User: The target is ribonuclease P protein component 1 from unclassified Theionarchaea: MIYRQLLIGKKMAVVHSTNPADLHISGRVVDETRNMVQVENGELKWLIKKNVIVLLDGQKIDGKELVGRPEDRIKR

The starting design is an 82-residue minibinder: MLPISKARRARYQKRFKNNIIEVFAYMDKVRRTKSKRRARRYLRRVKRALRRMKRLALYLPPLNDRVFGIKLRQYEALKAAQ

Predicted complex (target, then binder):
């Protein structure tokens, strides 16, 4: 289950968001919190996990599935 | 990036990620505790994990060094707040 894995290092591209400013964000994940993920592609951008649908290493994932602290999510 | 075998680099990436998980867990413990003594103990665990990440990053792509830098800055801020 990709959403149980640490997100840091994976490719992430926004395919849908409740915030239109997110729609062109893509890059590598460099950090995450319970509710947010940080993506780098030349510059750093924060995304709210529950607001987005992303390609995560090419797999389409609803960002609601990614909510949770990394240490808690990957132990499930 | 210092050269190593493809297999060894994969193992080092796994070790790097395990240290990131330790950093997450212990930074959370620092934020939750009211005890300054426990906070210092947890911060030492974070520092050790960061030290391991720094060494591993020598053999890994530049992204790993940037991830280390982000967590180091967060560590410094958390330590200063204690």
């Amino acid at each position: 289950m990709i959403y149980r894995q640490l997100l840091i290092g994976k490719k992430m591209a926004v395919v849908h968001s409740t915030n239109p400013a997110d729609l062109h964000i893509s890059g590598r994940v460099v950090d995450e919190t319970r509710n947010m993920v940080q993506v780098e592609n030349g510059e750093l951008k924060w995304l709210i996990k529950k607001n987005v649908i992303v390609l995560l290493d090419g797999q389409k994932i609803d960002g609601k599935e990614l909510v949770g602290r990394p240490e808690d999510r990957i132990k499930r | 990036m210092l050269p190593i075998s493809k297999a060894r680099r994969a193992r080092y990436q796994k070790r790097f990620k395990n240290n990131i998980i330790e950093v997450f867990a212990y930074m959370d413990k620092v934020r939750r505790t009211k005890s300054k003594r426990r906070a210092r103990r947890y911060l030492r665990r974070v520092k050790r994990a960061l030290r391991r990440m720094k060494r591993l990053a020598l053999y890994l792509p530049p992204l790993n060094d940037r991830v280390f830098g982000i967590k180091l800055r967060q560590y410094e801020a958390l330590k200063a707040a204690q």

Where do they meet?

Reply: Binder helices 1 and 3 cover a patch that includes the target's nonpolar L6, I8, V30, P70 and I74. Around it, binder D28, R66 and K71 form salt bridges with target R69, E40 and D31, respectively. Structures and binding effects alike come from a computer model's assessment, not from measurement. Each mutant is compared with the baseline, the best design so far.

User: Binder F24, in helix 1, rests against target I8 and P70. What does F24K do?

Reply: It is predicted to bind far worse. Lysine still touches target P70, adding a salt bridge to D31 and a hydrogen bond to the E32 backbone. These apparently cannot repay the cost of putting a charge in a nonpolar spot.

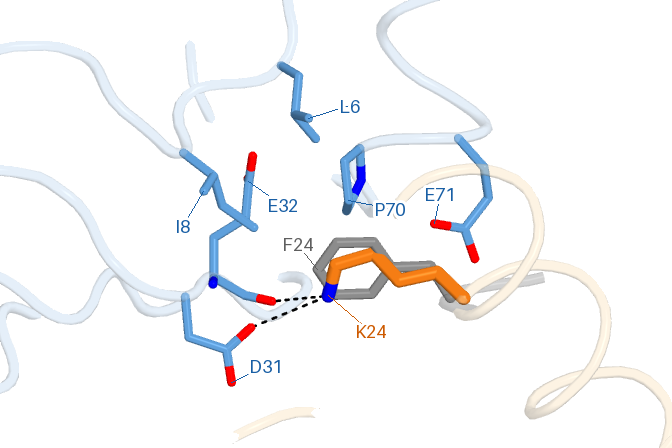
F24K, with the old side chain gray, the new one orange, and target residues including I8, D31, E32 and P70 blue. The close-ups each come from a single predicted structure, whose polar contacts are dashed; the discussion ignores those that don't recur across predictions.

User: And F24M, at the same spot?

Reply: Predicted binding hardly changes, so F24 stays. Methionine loses target I8 but keeps P70, suggesting that a flexible nonpolar chain can stand in for the ring.

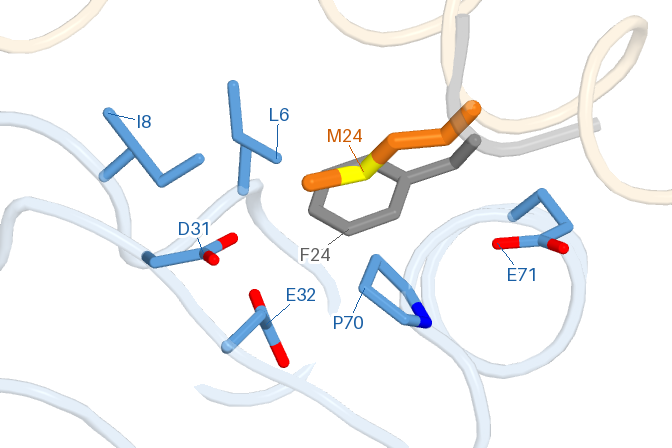
F24M beside target I8 and P70.

User: In helix 3, binder K71 pairs with target D31. How does K71H fare?

Reply: This mutant is predicted to bind far worse, and the model cannot place it reliably. Histidine is shorter and mostly uncharged, so loss of the salt bridge is a plausible cause.

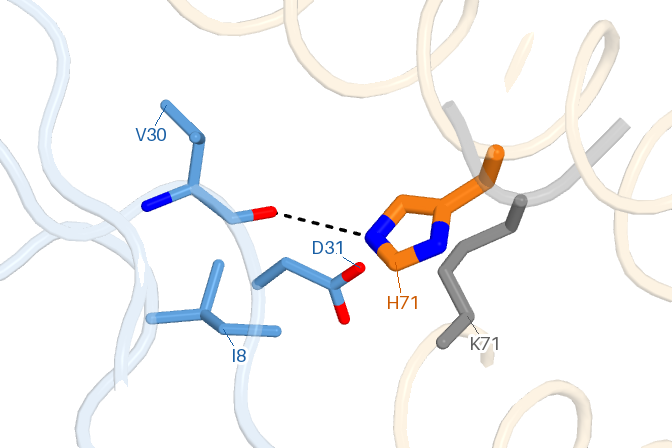
K71H with target I8, V30 and D31.

User: Binder V67, on the same helix, sits against target I8 and V30. What about V67G?

Reply: Much worse binding is predicted, with no trustworthy arrangement of the complex. Glycine removes the side chain covering those residues and may also loosen the helix.

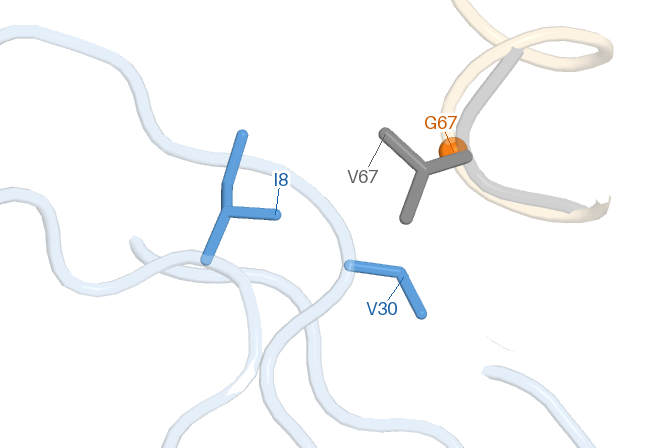
V67G laid onto the earlier design's pose, near target I8 and V30.

User: Binder K17, in helix 1, touches target L6. What happens with K17N?

Reply: It is predicted to bind far better and becomes the baseline. Asparagine also touches target L6, so the contacts do not explain the gain. A shorter, neutral side chain may be easier to accommodate beside leucine.

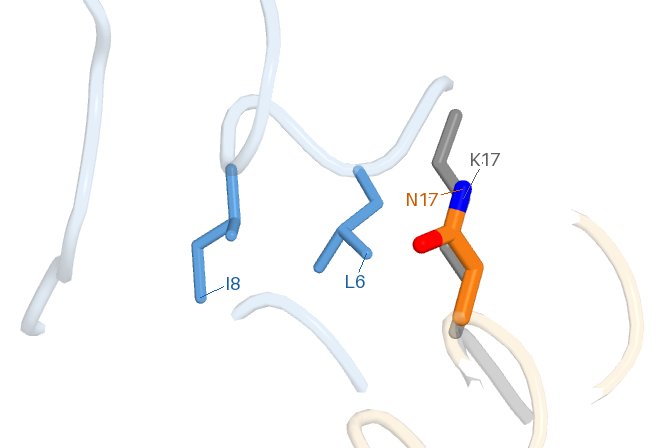
K17N next to target L6 and I8.

User: Binder R31, in helix 1, has no stable contact with the target. Does R31I matter?

Reply: The prediction is about level, and R31 is retained. Isoleucine finds no lasting partner either. Binder D28 now nestles against target R69, without evident benefit.

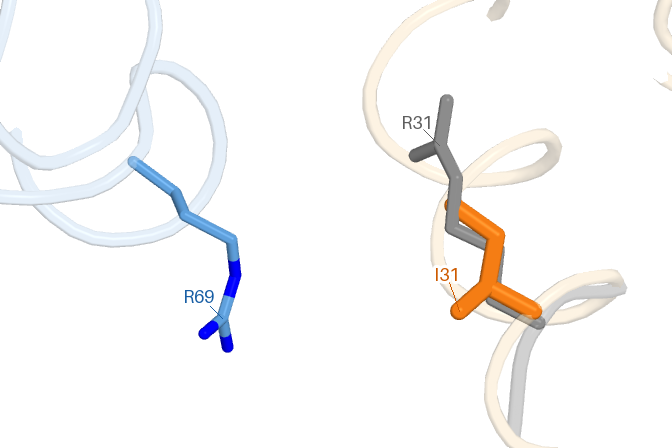
R31I shown with target R69.

User: With N17 in place, binder F24 touches target I8, E32 and P70. What does F24M do here?

Reply: It is predicted to bind about as well, leaving the baseline unchanged. Methionine keeps only target P70, so the ring's other contacts seem dispensable.

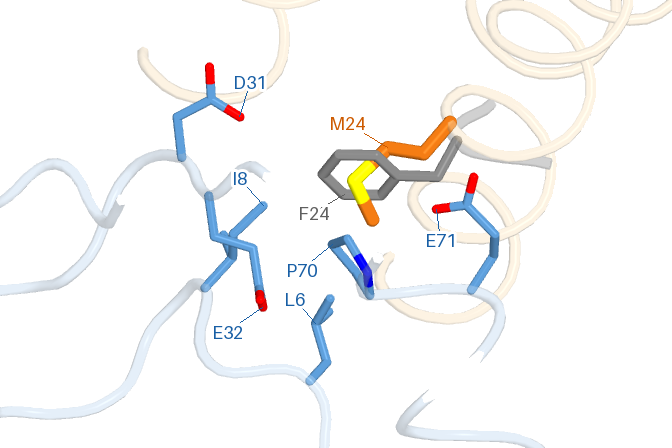
F24M among target I8, E32 and P70.

User: And replacing that same ring through F24I?

Reply: Predicted binding is again similar, and F24 remains. Isoleucine also contacts just target P70. Nonpolar bulk probably counts for more here than exact shape.

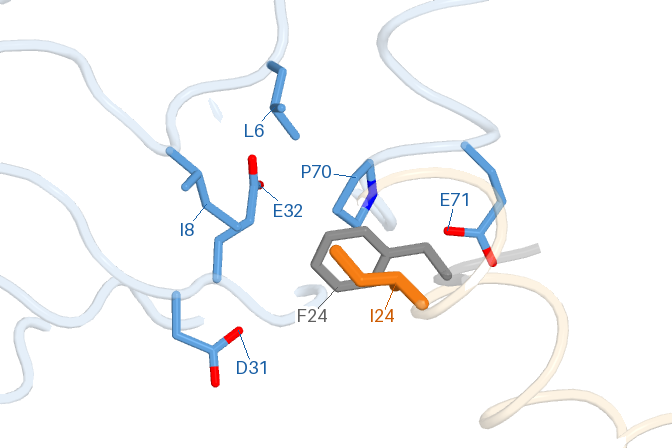
F24I near target I8, E32 and P70.

User: Binder I70, in helix 3, lies against target V30 and D31. What follows from I70F?

Reply: The mutant is predicted to bind worse. Phenylalanine keeps target V30 and reaches L44, but gives up D31. The larger ring may fit this strand surface less neatly than isoleucine.

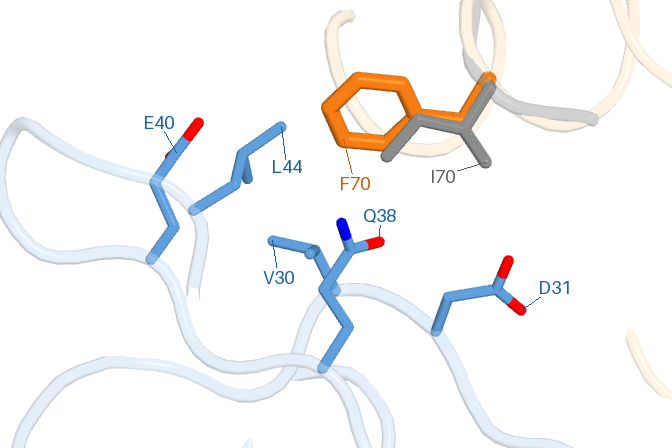
I70F with target V30, D31 and L44.

User: Back at binder F24, against target I8, E32 and P70, what about F24N?

Reply: Binding is predicted to be far worse. Asparagine only grazes target P70 and E71, and is probably too small and polar to cover the patch as methionine or isoleucine can.

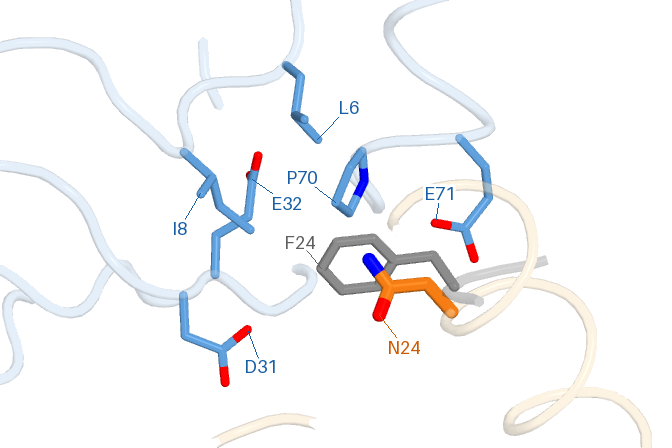
F24N beside target I8, P70 and E71.

User: What if V67K replaces the binder valine that meets target I8 and V30?

Reply: That replacement is predicted to bind much worse. Its placement is too uncertain to read contacts from, but a long, charged chain likely suits these nonpolar neighbours poorly.

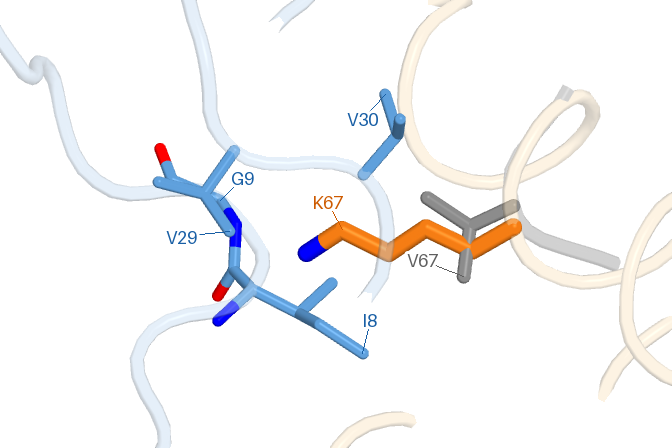
V67K laid onto the earlier design's pose, with target I8, G9, V29 and V30.

User: How does F24K fare on the N17 baseline, where the ring touches target I8, E32 and P70?

Reply: Once more, far worse binding is predicted. Lysine again bridges to target D31, hydrogen-bonds to the E32 backbone and touches P70. Stripping water from its charge may cost more than those bonds return.

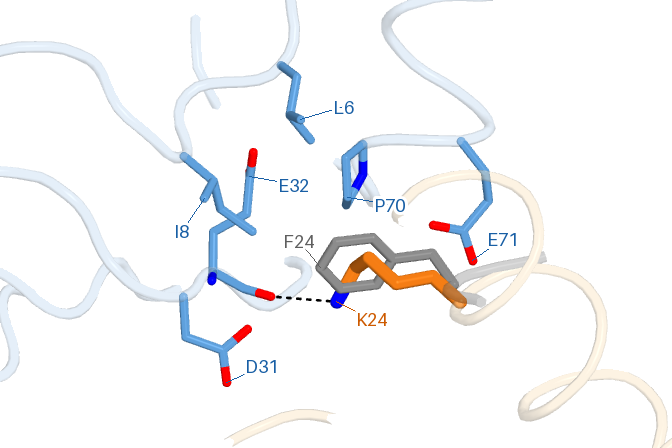
F24K among target D31, E32 and P70.

User: Binder E22, in helix 1, has no consistent target partner. What does E22D do?

Reply: It is predicted to bind better, so the baseline now carries N17 and D22. Aspartate forms a salt bridge with target R76, perhaps because its shorter chain holds the same charge in a more suitable place. Binder I21, F24 and D28 also gain contacts with target R76, L6 and E71, respectively, while binder F24 leaves target E32 and binder L63 leaves target G9. The benefit may therefore extend beyond the bridge.

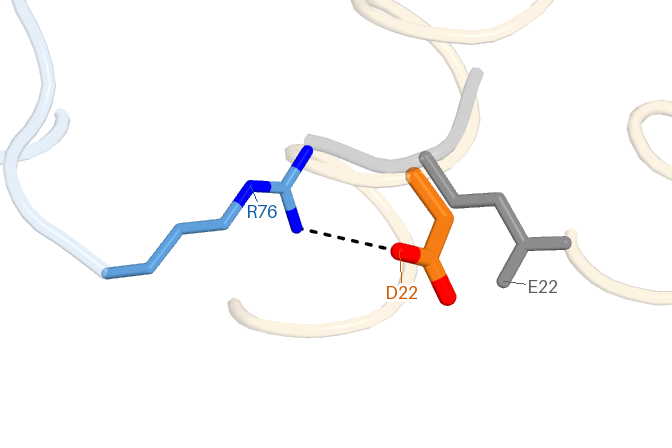
E22D and target R76.

User: Binder V67 still rests on target I8 and V30. What about V67N?

Reply: The prediction is for far worse binding. Asparagine keeps target I8 but loses V30. Contacts shift along helix 1, and binder L63 parts from target R28. Since asparagine is close to valine in size, its polarity is the likelier problem.

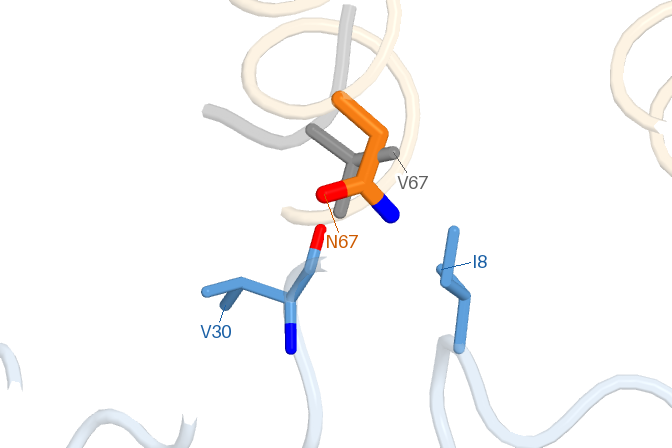
V67N next to target I8 and V30.

User: Binder A25, in helix 1, just brushes target E71. How does A25S compare?

Reply: It is predicted to bind about equally, so A25 stays. Serine makes a hydrogen bond to target R76, which may merely replace bonds both groups would make with water.

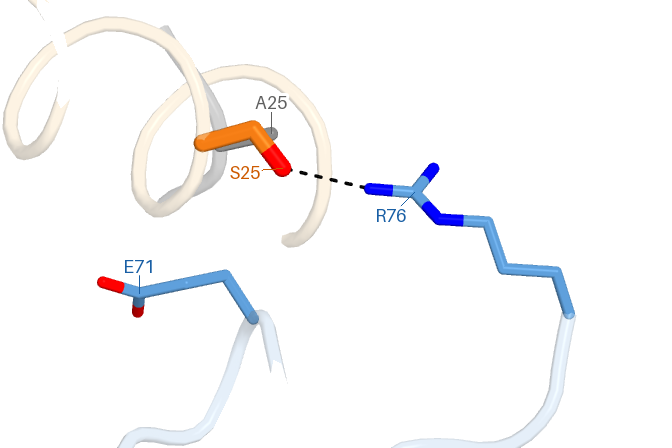
A25S with target E71 and R76.

User: Binder D22 pairs with target R76. What happens with D22A?

Reply: Worse binding is predicted, and D22 is kept. Alanine has no lasting target contact, and the contacts that binder I21, F24 and D28 gain with aspartate disappear, although binder L63 regains target G9. Taken with the glutamate result, this suggests that both charge and reach matter.

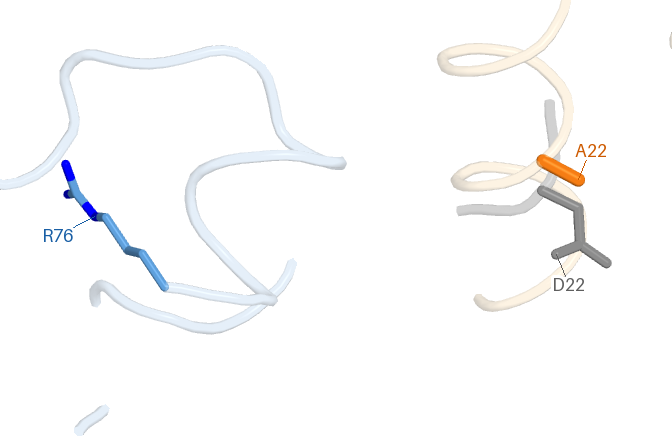
D22A beside target R76.

User: Which design comes out best overall?

Reply: The one carrying K17N and E22D, predicted to bind far better than the start, with a confidently modelled interface: MLPISKARRARYQKRFNNNIIDVFAYMDKVRRTKSKRRARRYLRRVKRALRRMKRLALYLPPLNDRVFGIKLRQYEALKAAQ

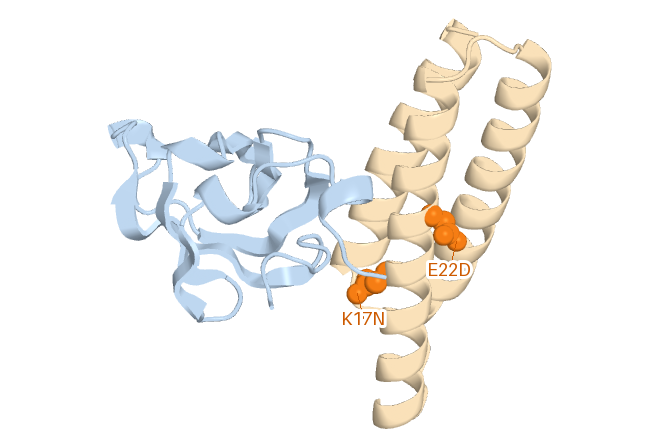
The whole final complex, with the target pale blue, the binder pale orange, and the side chains from K17N and E22D as orange spheres.

User: What does this target want from a binder?

Reply: The predictions favor a nonpolar centre on target I8, V30 and P70. Binder position 24 takes a sizeable hydrophobic residue, with phenylalanine, methionine and isoleucine about equal. Position 67 strongly prefers valine to glycine, lysine or asparagine, and position 70 prefers isoleucine to phenylalanine. Binder I20, I21 and L63 extend this surface, though no replacement tests them.

Around that centre, the predictions favor asparagine over lysine at binder position 17, aspartate at 22 facing target R76, and lysine at 71 facing target D31. They argue against removing either of those charges, and against charged or polar side chains at 24 and 67, even where such a residue makes a new salt bridge.